Researcher: The target is a NIPSNAP family protein from Actinomycetes, and the binder is a nanobody. Residues are numbered sequentially along each chain.

Target sequence: MSAPDTHPPQLELRRYHAVSGRYEALLDRFEQHTLGLFTRHHMTSLGYWTPENEPDVLVYLLRHDGDPTENWAAFQDDPEWQRVKELTTADGPLTVSIESTFLRETRLNESLPA

Starting nanobody, the first template: QVQLVESGGGLVRPGGSLRLSCAASGSISNIISMGWYRQAPGKQRELVARISISGTTYYADSVKGRFTISRDNAKNAVYLQMNSLKPEDTAVYYCNAGDLNLDGERYWGQGTQVTVSS

Modelled complex:
């Protein structure tokens, strides 16, 4: 039997800095396309935010089921994503930078009030 | 910037074998996968095989059982062993690397021709 490698769910914090004037286009791409593609590729959105003092920044938290590197690789090889990226960046990129940080739980989560 | 250098293409008879190689250099710390696409004349480029940095592999149905992708972690290189080649496998094969940054560039090699002909 090919038992799957069981990976504990991993949390990933991502931070996109939108090109000036393109923040709303970035949100539109997420709403219309990216959120569904995440679900297809085993990435569950936990929330989306913009820092109060950084109006062009999108911050979000993903939970990965399975191997995050395979999840992202499969996402990037998805022809639907390739088409969407090509179309939405035809006049230039939507982001100037993207940061990714993988997070592990601390013991403090066990101490949170119920 | 990432540079991909391919080698190993050529002319082979049906049923023969070739081994493609691709090495990555440059700013490679965010690369999460490497693999191979191919494009035959008049057709769209298609994914052939991929291997993630964790070692998970993917193969197109048309090549399963005949092609094997492997990775040399020390050299940041991938290899595609192509066995039982068919005329339908004739294409330009492009090494490709994926980056953790969603809007980042997909990196492509210059391509290497594989021709399967009697």
């Amino acid at each position: 039997m090919s038992a799957p490698d069981t990976h504990p769910p991993q949390l990933e914090l991502r931070r996109y800095h939108a090109v000036s004037g393109r923040y709303e286009a970035l949100l539109d791409r997420f709403e219309q396309h990216t959120l569904g593609l995440f679900t297809r590729h085993h990435m569950t959105s936990l929330g989306y935010w913009t820092p109060e003092n950084e109006p062009d920044v999108l911050v979000y938290l993903l939970r990965h089921d399975g191997d995050p590197t395979e999840n992202w690789a499969a996402f990037q090889d998805d022809p639907e994503w390739q088409r969407v990226k090509e179309l939405t960046t035809a006049d230039g990129p939507l982001t100037v930078s993207i940061e990714s940080t993988f997070l592990r739980e601390t013991r403090l989560n066990e101490s949170l009030p119920a | 910037q990432v540079q991909l250098v391919e080698s190993g293409g050529g002319l082979v008879r049906p049923g023969g074998s070739l081994r493609l190689s691709c090495a990555a250099s440059g700013s490679i710390s965010n690369i999460i996968s490497m693999g191979w696409y191919r494009q035959a004349p008049g057709k769209q480029r298609e994914l052939v095989a991929r291997i993630s940095i964790s070692g998970t592999t993917y193969y197109a149905d048309s090549v399963k059982g005949r092609f094997t992708i492997s990775r040399d972690n020390a050299k940041n290189a991938v290899y595609l062993q192509m066995n039982s080649l068919k005329p339908e496998d004739t294409a330009v094969y492009y090494c490709n690397a994926g980056d953790l940054n969603l809007d980042g560039e997909r990196y492509w090699g210059q391509g290497t021709q594989v021709t399967v002909s009697s």

Modeller: Both the structures and the effects on binding discussed here are computed from models, and no experiment has tested them.

Researcher: The first variant is I28T/R106L. I28 is in CDR1 and has no steady target contact. R106, in CDR3, forms a salt bridge with target D77 and a side-chain H-bond to the backbone of target Q76. What happens?

Modeller: This variant is strongly disfavored by the calculation, so the template stays as it was. The model no longer settles on a reliable binding pose, leaving no new contacts to read. Leucine has no charge to pair with D77, which may contribute, but the two changes are not separated.

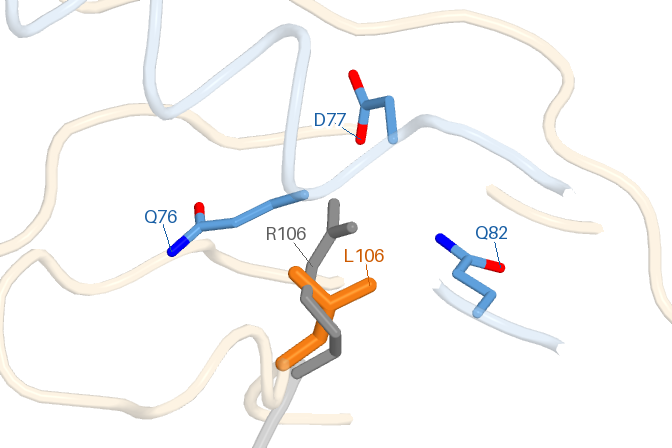
Close-up of R106L, with the old side chain in gray, the new one in orange and target residues Q76, D77 and Q82 in blue. Here and below, any dashes link polar atoms that lie close in one sampled model; the discussion ignores those that don't recur across predictions.

Researcher: Next is T56S/D99L. T56, in CDR2, packs against target E70. D99, in CDR3, makes a backbone H-bond to target Q76. Does either change matter?

Modeller: Together they leave predicted binding about level with the template, which is kept. S56 still packs against E70, and the H-bond at 99 survives, as a bond from the binder's backbone can when the side chain changes. Some packing by R50 on target A74 and by R106 on Q76 disappears, with no clear net effect.

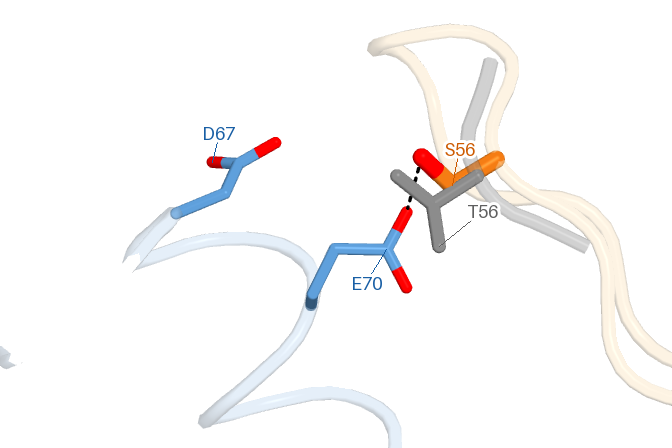
Close-up of T56S, showing target residues D67 and E70.

Researcher: Now I53T/D99F. I53, in CDR2, packs on target T69, while D99 again offers its backbone to Q76. How does a smaller, more polar residue at 53 fare alongside an aromatic one at 99?

Modeller: The pair comes out ahead in the prediction, and both changes enter the template. The contacts do not explain why: T53 only grazes T69, F99 keeps the same backbone H-bond, and packing by N101 on target I98 and by R106 on Q76 is lost. The gain cannot be assigned to either change.

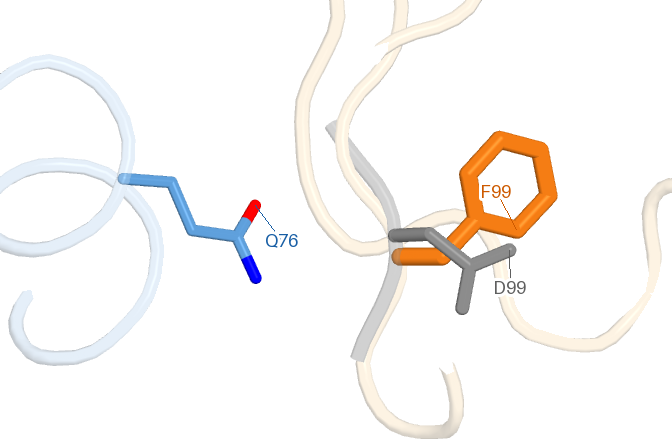
Close-up of D99F, showing target residue Q76.

Researcher: On that template, take S52T/R106K. S52, in CDR2, lies lightly against target D67, T69 and E70. R106 still has its salt bridge with D77 and its H-bond to the Q76 backbone. Is lysine an adequate stand-in?

Modeller: The variant is more likely to bind, by the model, so T52 and K106 are carried forward. K106 keeps the salt bridge with D77 and packs on Q76, though the H-bond goes. T52 now packs on T69, plausibly because threonine has an extra methyl group. G104 also gains a backbone H-bond to target W81. Which change helps more is unresolved.

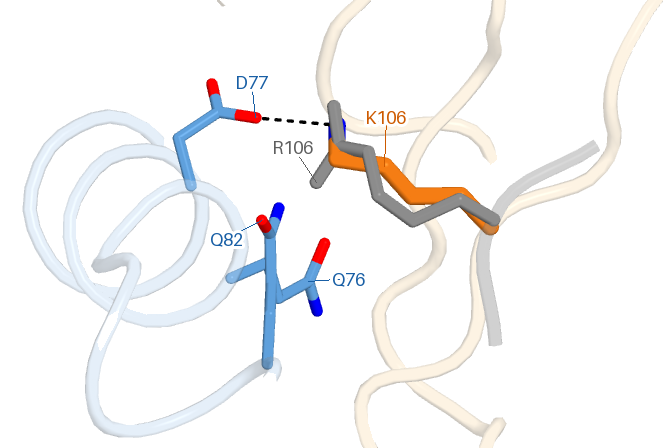
Close-up of R106K, showing target residues Q76, D77 and Q82.

Researcher: What about T53N/D103M? T53 barely meets T69. D103, in CDR3, forms salt bridges with target R29 and K85, adds a backbone H-bond to K85 and packs on I98.

Modeller: Predicted binding is badly impaired, and the template is unchanged. M103 packs against target Y16, F38, W72, F75, W81 and I98, but both salt bridges and the backbone H-bond to K85 are gone, as is G104's bond to W81. The likely lesson is that greasy contact does not repay the lost charge pairing. N53 loses its slight contact too, so its share is unknown.

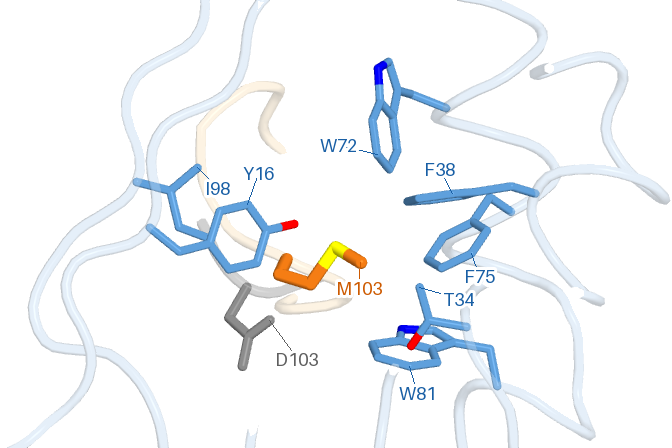
Close-up of D103M, showing target residues Y16, T34, F38, W72, F75, W81 and I98.

Researcher: Consider F99T/L100V, neighbours in CDR3. F99 has its backbone H-bond to Q76. L100 has one to target R14 and packs on W72, S100 and F102. Can both side chains be trimmed?

Modeller: The trimmed variant falls far behind in the prediction and is not adopted. Both backbone H-bonds persist, but V100 no longer packs on F102. Valine's shorter side chain may leave that contact unfilled. The loss looks small beside the size of the penalty, and T99 may contribute as well.

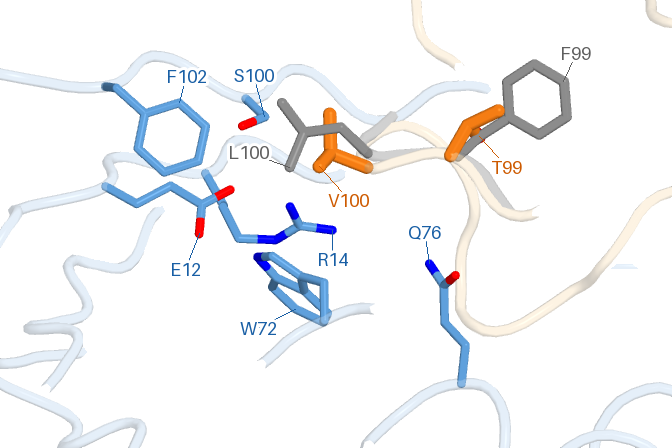
Close-up of F99T and L100V, showing target residues E12, R14, W72, Q76, S100 and F102.

Researcher: Then I31L/S54T. I31, in CDR1, has no steady target contact. S54, in CDR2, H-bonds to target D67. What does the added bulk at 54 do?

Modeller: The calculation favors this variant, and L31 and T54 join the template. T54 holds the H-bond to D67 and also packs on T69, a gain that fits threonine's additional methyl group. D103 picks up packing on K85. L31 still touches nothing steadily, but its effect has not been isolated.

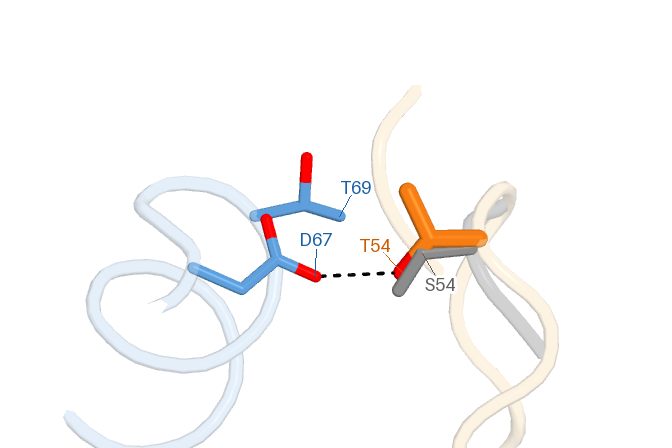
Close-up of S54T, showing target residues D67 and T69.

Researcher: Try G104L/E105W in CDR3. G104 makes a backbone H-bond to W81, and E105 forms a salt bridge with K85. Could two large hydrophobic residues serve there?

Modeller: By the model, this variant is much less likely to bind, so the template stands. The backbone H-bond at 104 shifts from W81 to K85, and W105 packs on K85 without the salt bridge. D103 loses its own salt bridge and packing with K85. Uncharged tryptophan cannot replace glutamate's charge pairing, a probable part of the cost, though L104 may also disturb the loop.

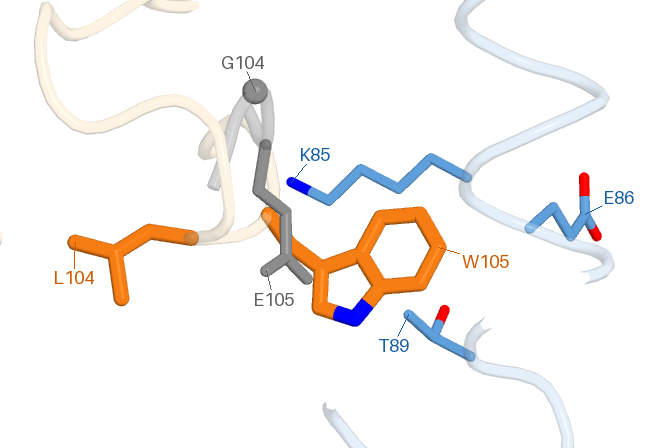
Close-up of G104L and E105W, with the old binder laid onto the new pose and target residues K85, E86 and T89 shown.

Researcher: A gentler pair is D103E/G104A. D103 pairs with R29 and K85, and G104 bonds through its backbone to W81. Does keeping the acid at 103 preserve binding?

Modeller: No, it is predicted to impair binding severely, and neither change is kept. E103 retains the salt bridge with R29 and packs on Y16, W81 and I98, but loses both the salt bridge and the backbone H-bond to K85. A104 packs on K85 and loses the bond to W81. Glutamate's extra length may not suit this site, though A104 could share the blame.

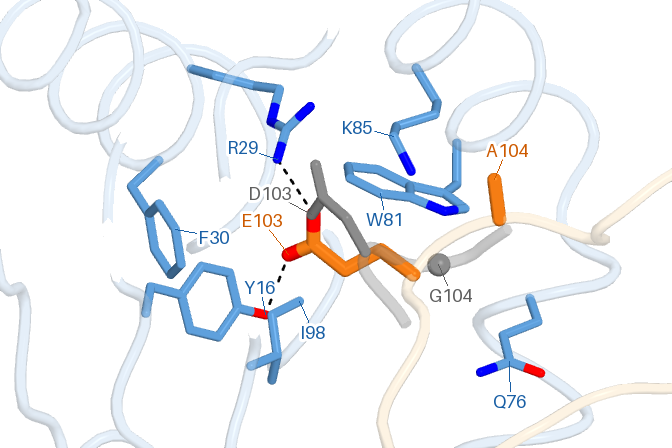
Close-up of D103E and G104A, showing target residues Y16, R29, F30, Q76, W81, K85 and I98.

Researcher: Back in CDR2, T53D/T54N. T53 grazes T69; T54 H-bonds to D67 and packs on T69. Are more polar side chains tolerated?

Modeller: This one comes out behind, clearly but not among the heaviest losses, and the template is retained. N54 keeps the H-bond to D67 but not the packing on T69, and I32 stops packing there too. D53 contacts T69 as lightly as before. A new negative charge near D67 and E70 may be unwelcome, but the pair does not show which change costs more.

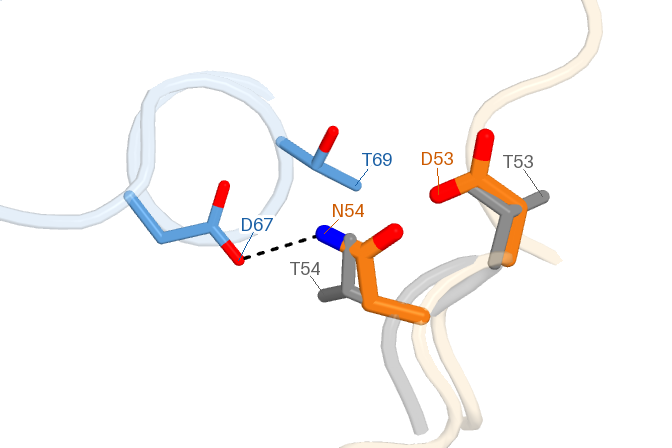
Close-up of T53D and T54N, showing target residues D67 and T69.

Researcher: Next, I32R/K106F. I32, in CDR1, packs on T69 and W72. K106, in CDR3, packs on Q76 and has its salt bridge with D77. Here a charge arrives at one site and leaves the other.

Modeller: The calculation disfavors the swap heavily, so I32 and K106 remain. R32 keeps T69 but not W72; F106 keeps Q76 but not the salt bridge with D77. Y37 and R50 each lose some packing, and D103 loses its salt bridge with K85. Phenylalanine's lack of charge is a plausible cause, with R32 a possible second one.

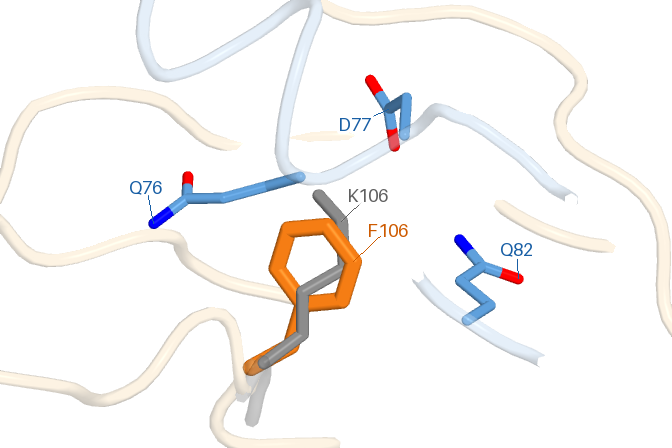
Close-up of K106F, showing target residues Q76, D77 and Q82.

Researcher: And L100I/D103F? L100 has its backbone H-bond to R14 and packs on W72 and F102, while D103 holds R29 and K85.

Modeller: Predicted binding drops sharply, and the template does not move. I100 reproduces the contacts of L100. F103 keeps only packing on I98, losing both salt bridges and the backbone H-bond to K85, and G104 loses W81. The missing charge at 103 is the more visible loss, though an effect of I100 is not excluded.

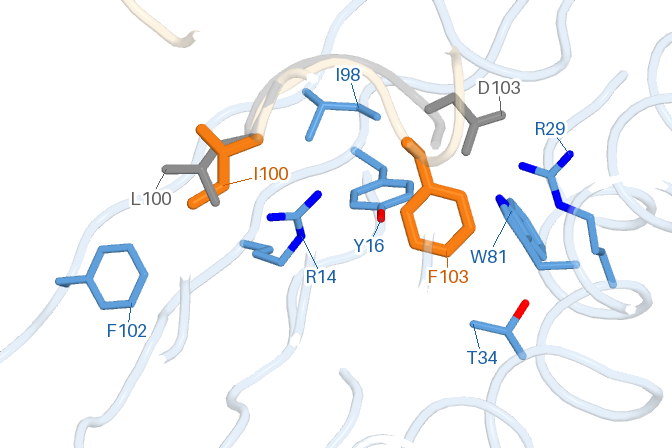
Close-up of L100I and D103F, showing target residues R14, Y16, R29, T34, W81, I98 and F102.

Researcher: Now R50L/G104D. R50, in CDR2, packs on target A73 and D77 and forms a salt bridge with D77. G104 has the backbone H-bond to W81. Can an acid at 104 make up for a charge removed at 50?

Modeller: Not in the prediction, where the variant lands far behind and is dropped. D104 does gain a salt bridge with R29 and H-bonds to T95, while D103 turns to R14 and Y16, giving up R29 and its backbone H-bond to K85. L50 only packs on D77. Losing the arginine's charge probably hurts, but the rearranged CDR3 contacts could matter as much.

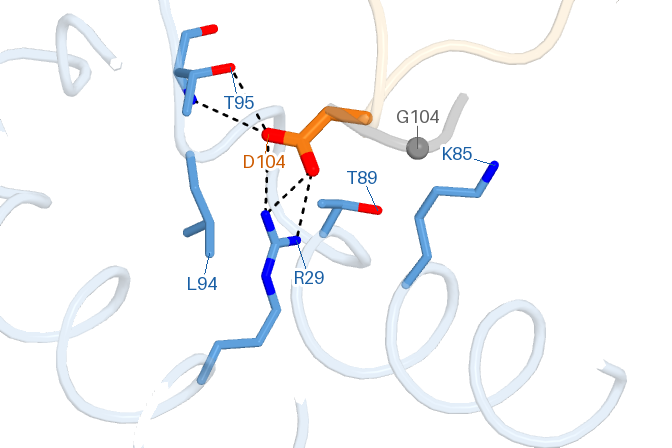
Close-up of G104D, with the old binder laid onto the new pose and target residues R29, K85, T89, L94 and T95 shown.

Researcher: What of T57Y/D103Y? T57, in CDR2, has no steady target contact, and D103 is the acid between R29 and K85.

Modeller: The model rates this variant far less likely to bind, and the template is kept. Y103 packs widely, on Y16, R29, F30, W72, F75 and W81, and H-bonds to R29, yet it has no salt bridge and nothing with K85. Tyrosine's aromatic bulk and polar group apparently do not replace the acid's charge. Y57 remains without steady contact, though its influence is untested alone.

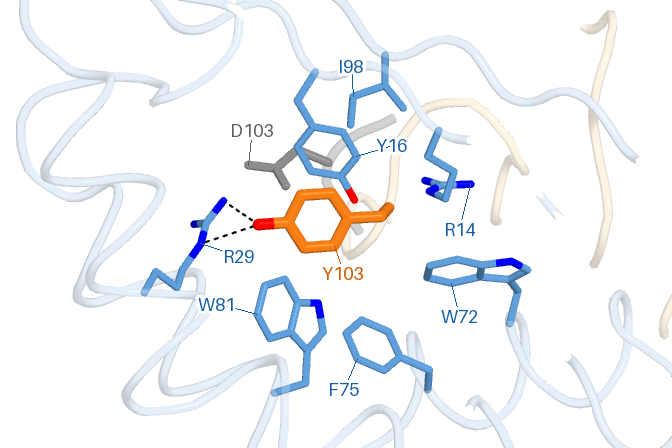
Close-up of D103Y, showing target residues R14, Y16, R29, W72, F75, W81 and I98.

Researcher: Take I32T/N101A. I32 packs on T69 and W72; N101, in CDR3, barely reaches I98. Does a small polar residue work at 32?

Modeller: It is predicted to bind much more weakly, so both original residues stay. T32 gains an H-bond to Q76 but loses the packing on T69 and W72. A101 touches I98 as faintly as N101 did. Threonine offers less hydrophobic surface than isoleucine, a likely reason, though N101A is not ruled out.

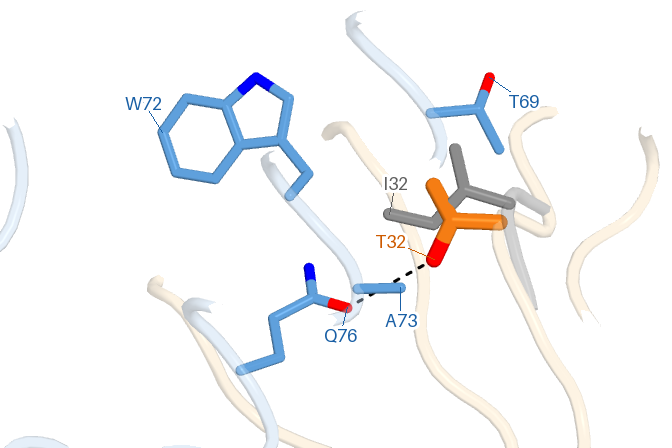
Close-up of I32T, showing target residues T69, W72, A73 and Q76.

Researcher: Finally, T52H/K106A. T52 packs on T69 and E70, and K106 on Q76 with its salt bridge to D77.

Modeller: This variant is strongly disfavored, and the template stays. No dependable pose emerges, so the new contacts cannot be read. Alanine cannot supply lysine's positive charge for D77, which may be part of the trouble; the bulkier H52 may be another.

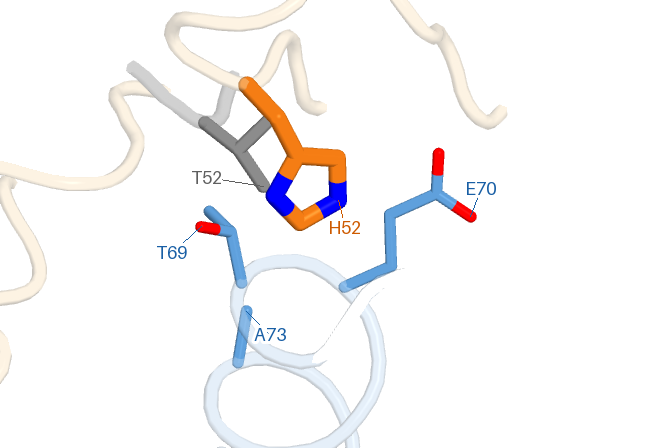
Close-up of T52H, showing target residues T69, E70 and A73.

Researcher: Which design is the overall best, then?

Modeller: It is the template carrying I31L/S52T/I53T/S54T/D99F/R106K, predicted to bind far better than the starting nanobody, with a confidently modelled interface.

Best design: QVQLVESGGGLVRPGGSLRLSCAASGSISNLISMGWYRQAPGKQRELVARITTTGTTYYADSVKGRFTISRDNAKNAVYLQMNSLKPEDTAVYYCNAGFLNLDGEKYWGQGTQVTVSS

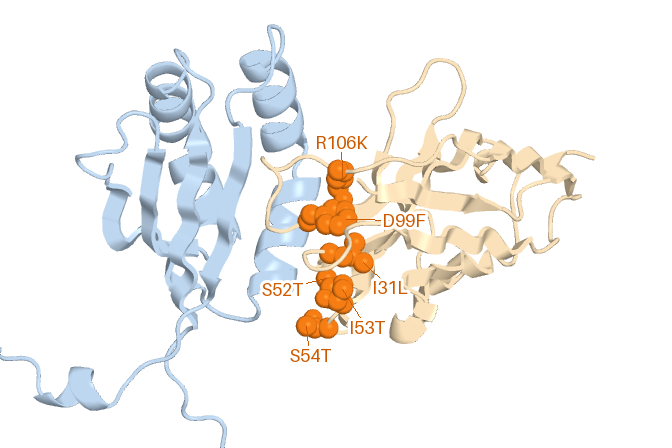
The whole complex, with the target in pale blue, the binder in pale orange and the side chains that differ from the start as orange spheres.

Researcher: What does this target want from a binder?

Modeller: The predictions favor matching its charges first. Position 103 wants aspartate, facing R29 and K85: methionine, phenylalanine, tyrosine and even glutamate all sit in heavily penalized variants. Position 106 wants a positive charge for D77; lysine serves, while leucine, phenylalanine and alanine appear only in poor variants. R50 also faces D77, and E105 pairs with K85, so both are best kept, on the evidence of one paired variant each.

Around T69 and W72, the predictions favor isoleucine at 32 over arginine or threonine. Threonine at 52 and 54 adds packing on T69, and at 54 it keeps the H-bond to D67. Position 56 seems to accept threonine or serine beside E70.

In CDR3, glycine at 104 is the safe choice: leucine, alanine and aspartate all lose its backbone H-bond to W81. Leucine at 100 looks preferable to valine or isoleucine, and phenylalanine at 99 sits in the best design, though its contacts do not show why. Avoid trading charge pairs for greasy bulk. Nearly all these lessons come from paired changes, so they remain guides until each change is examined alone.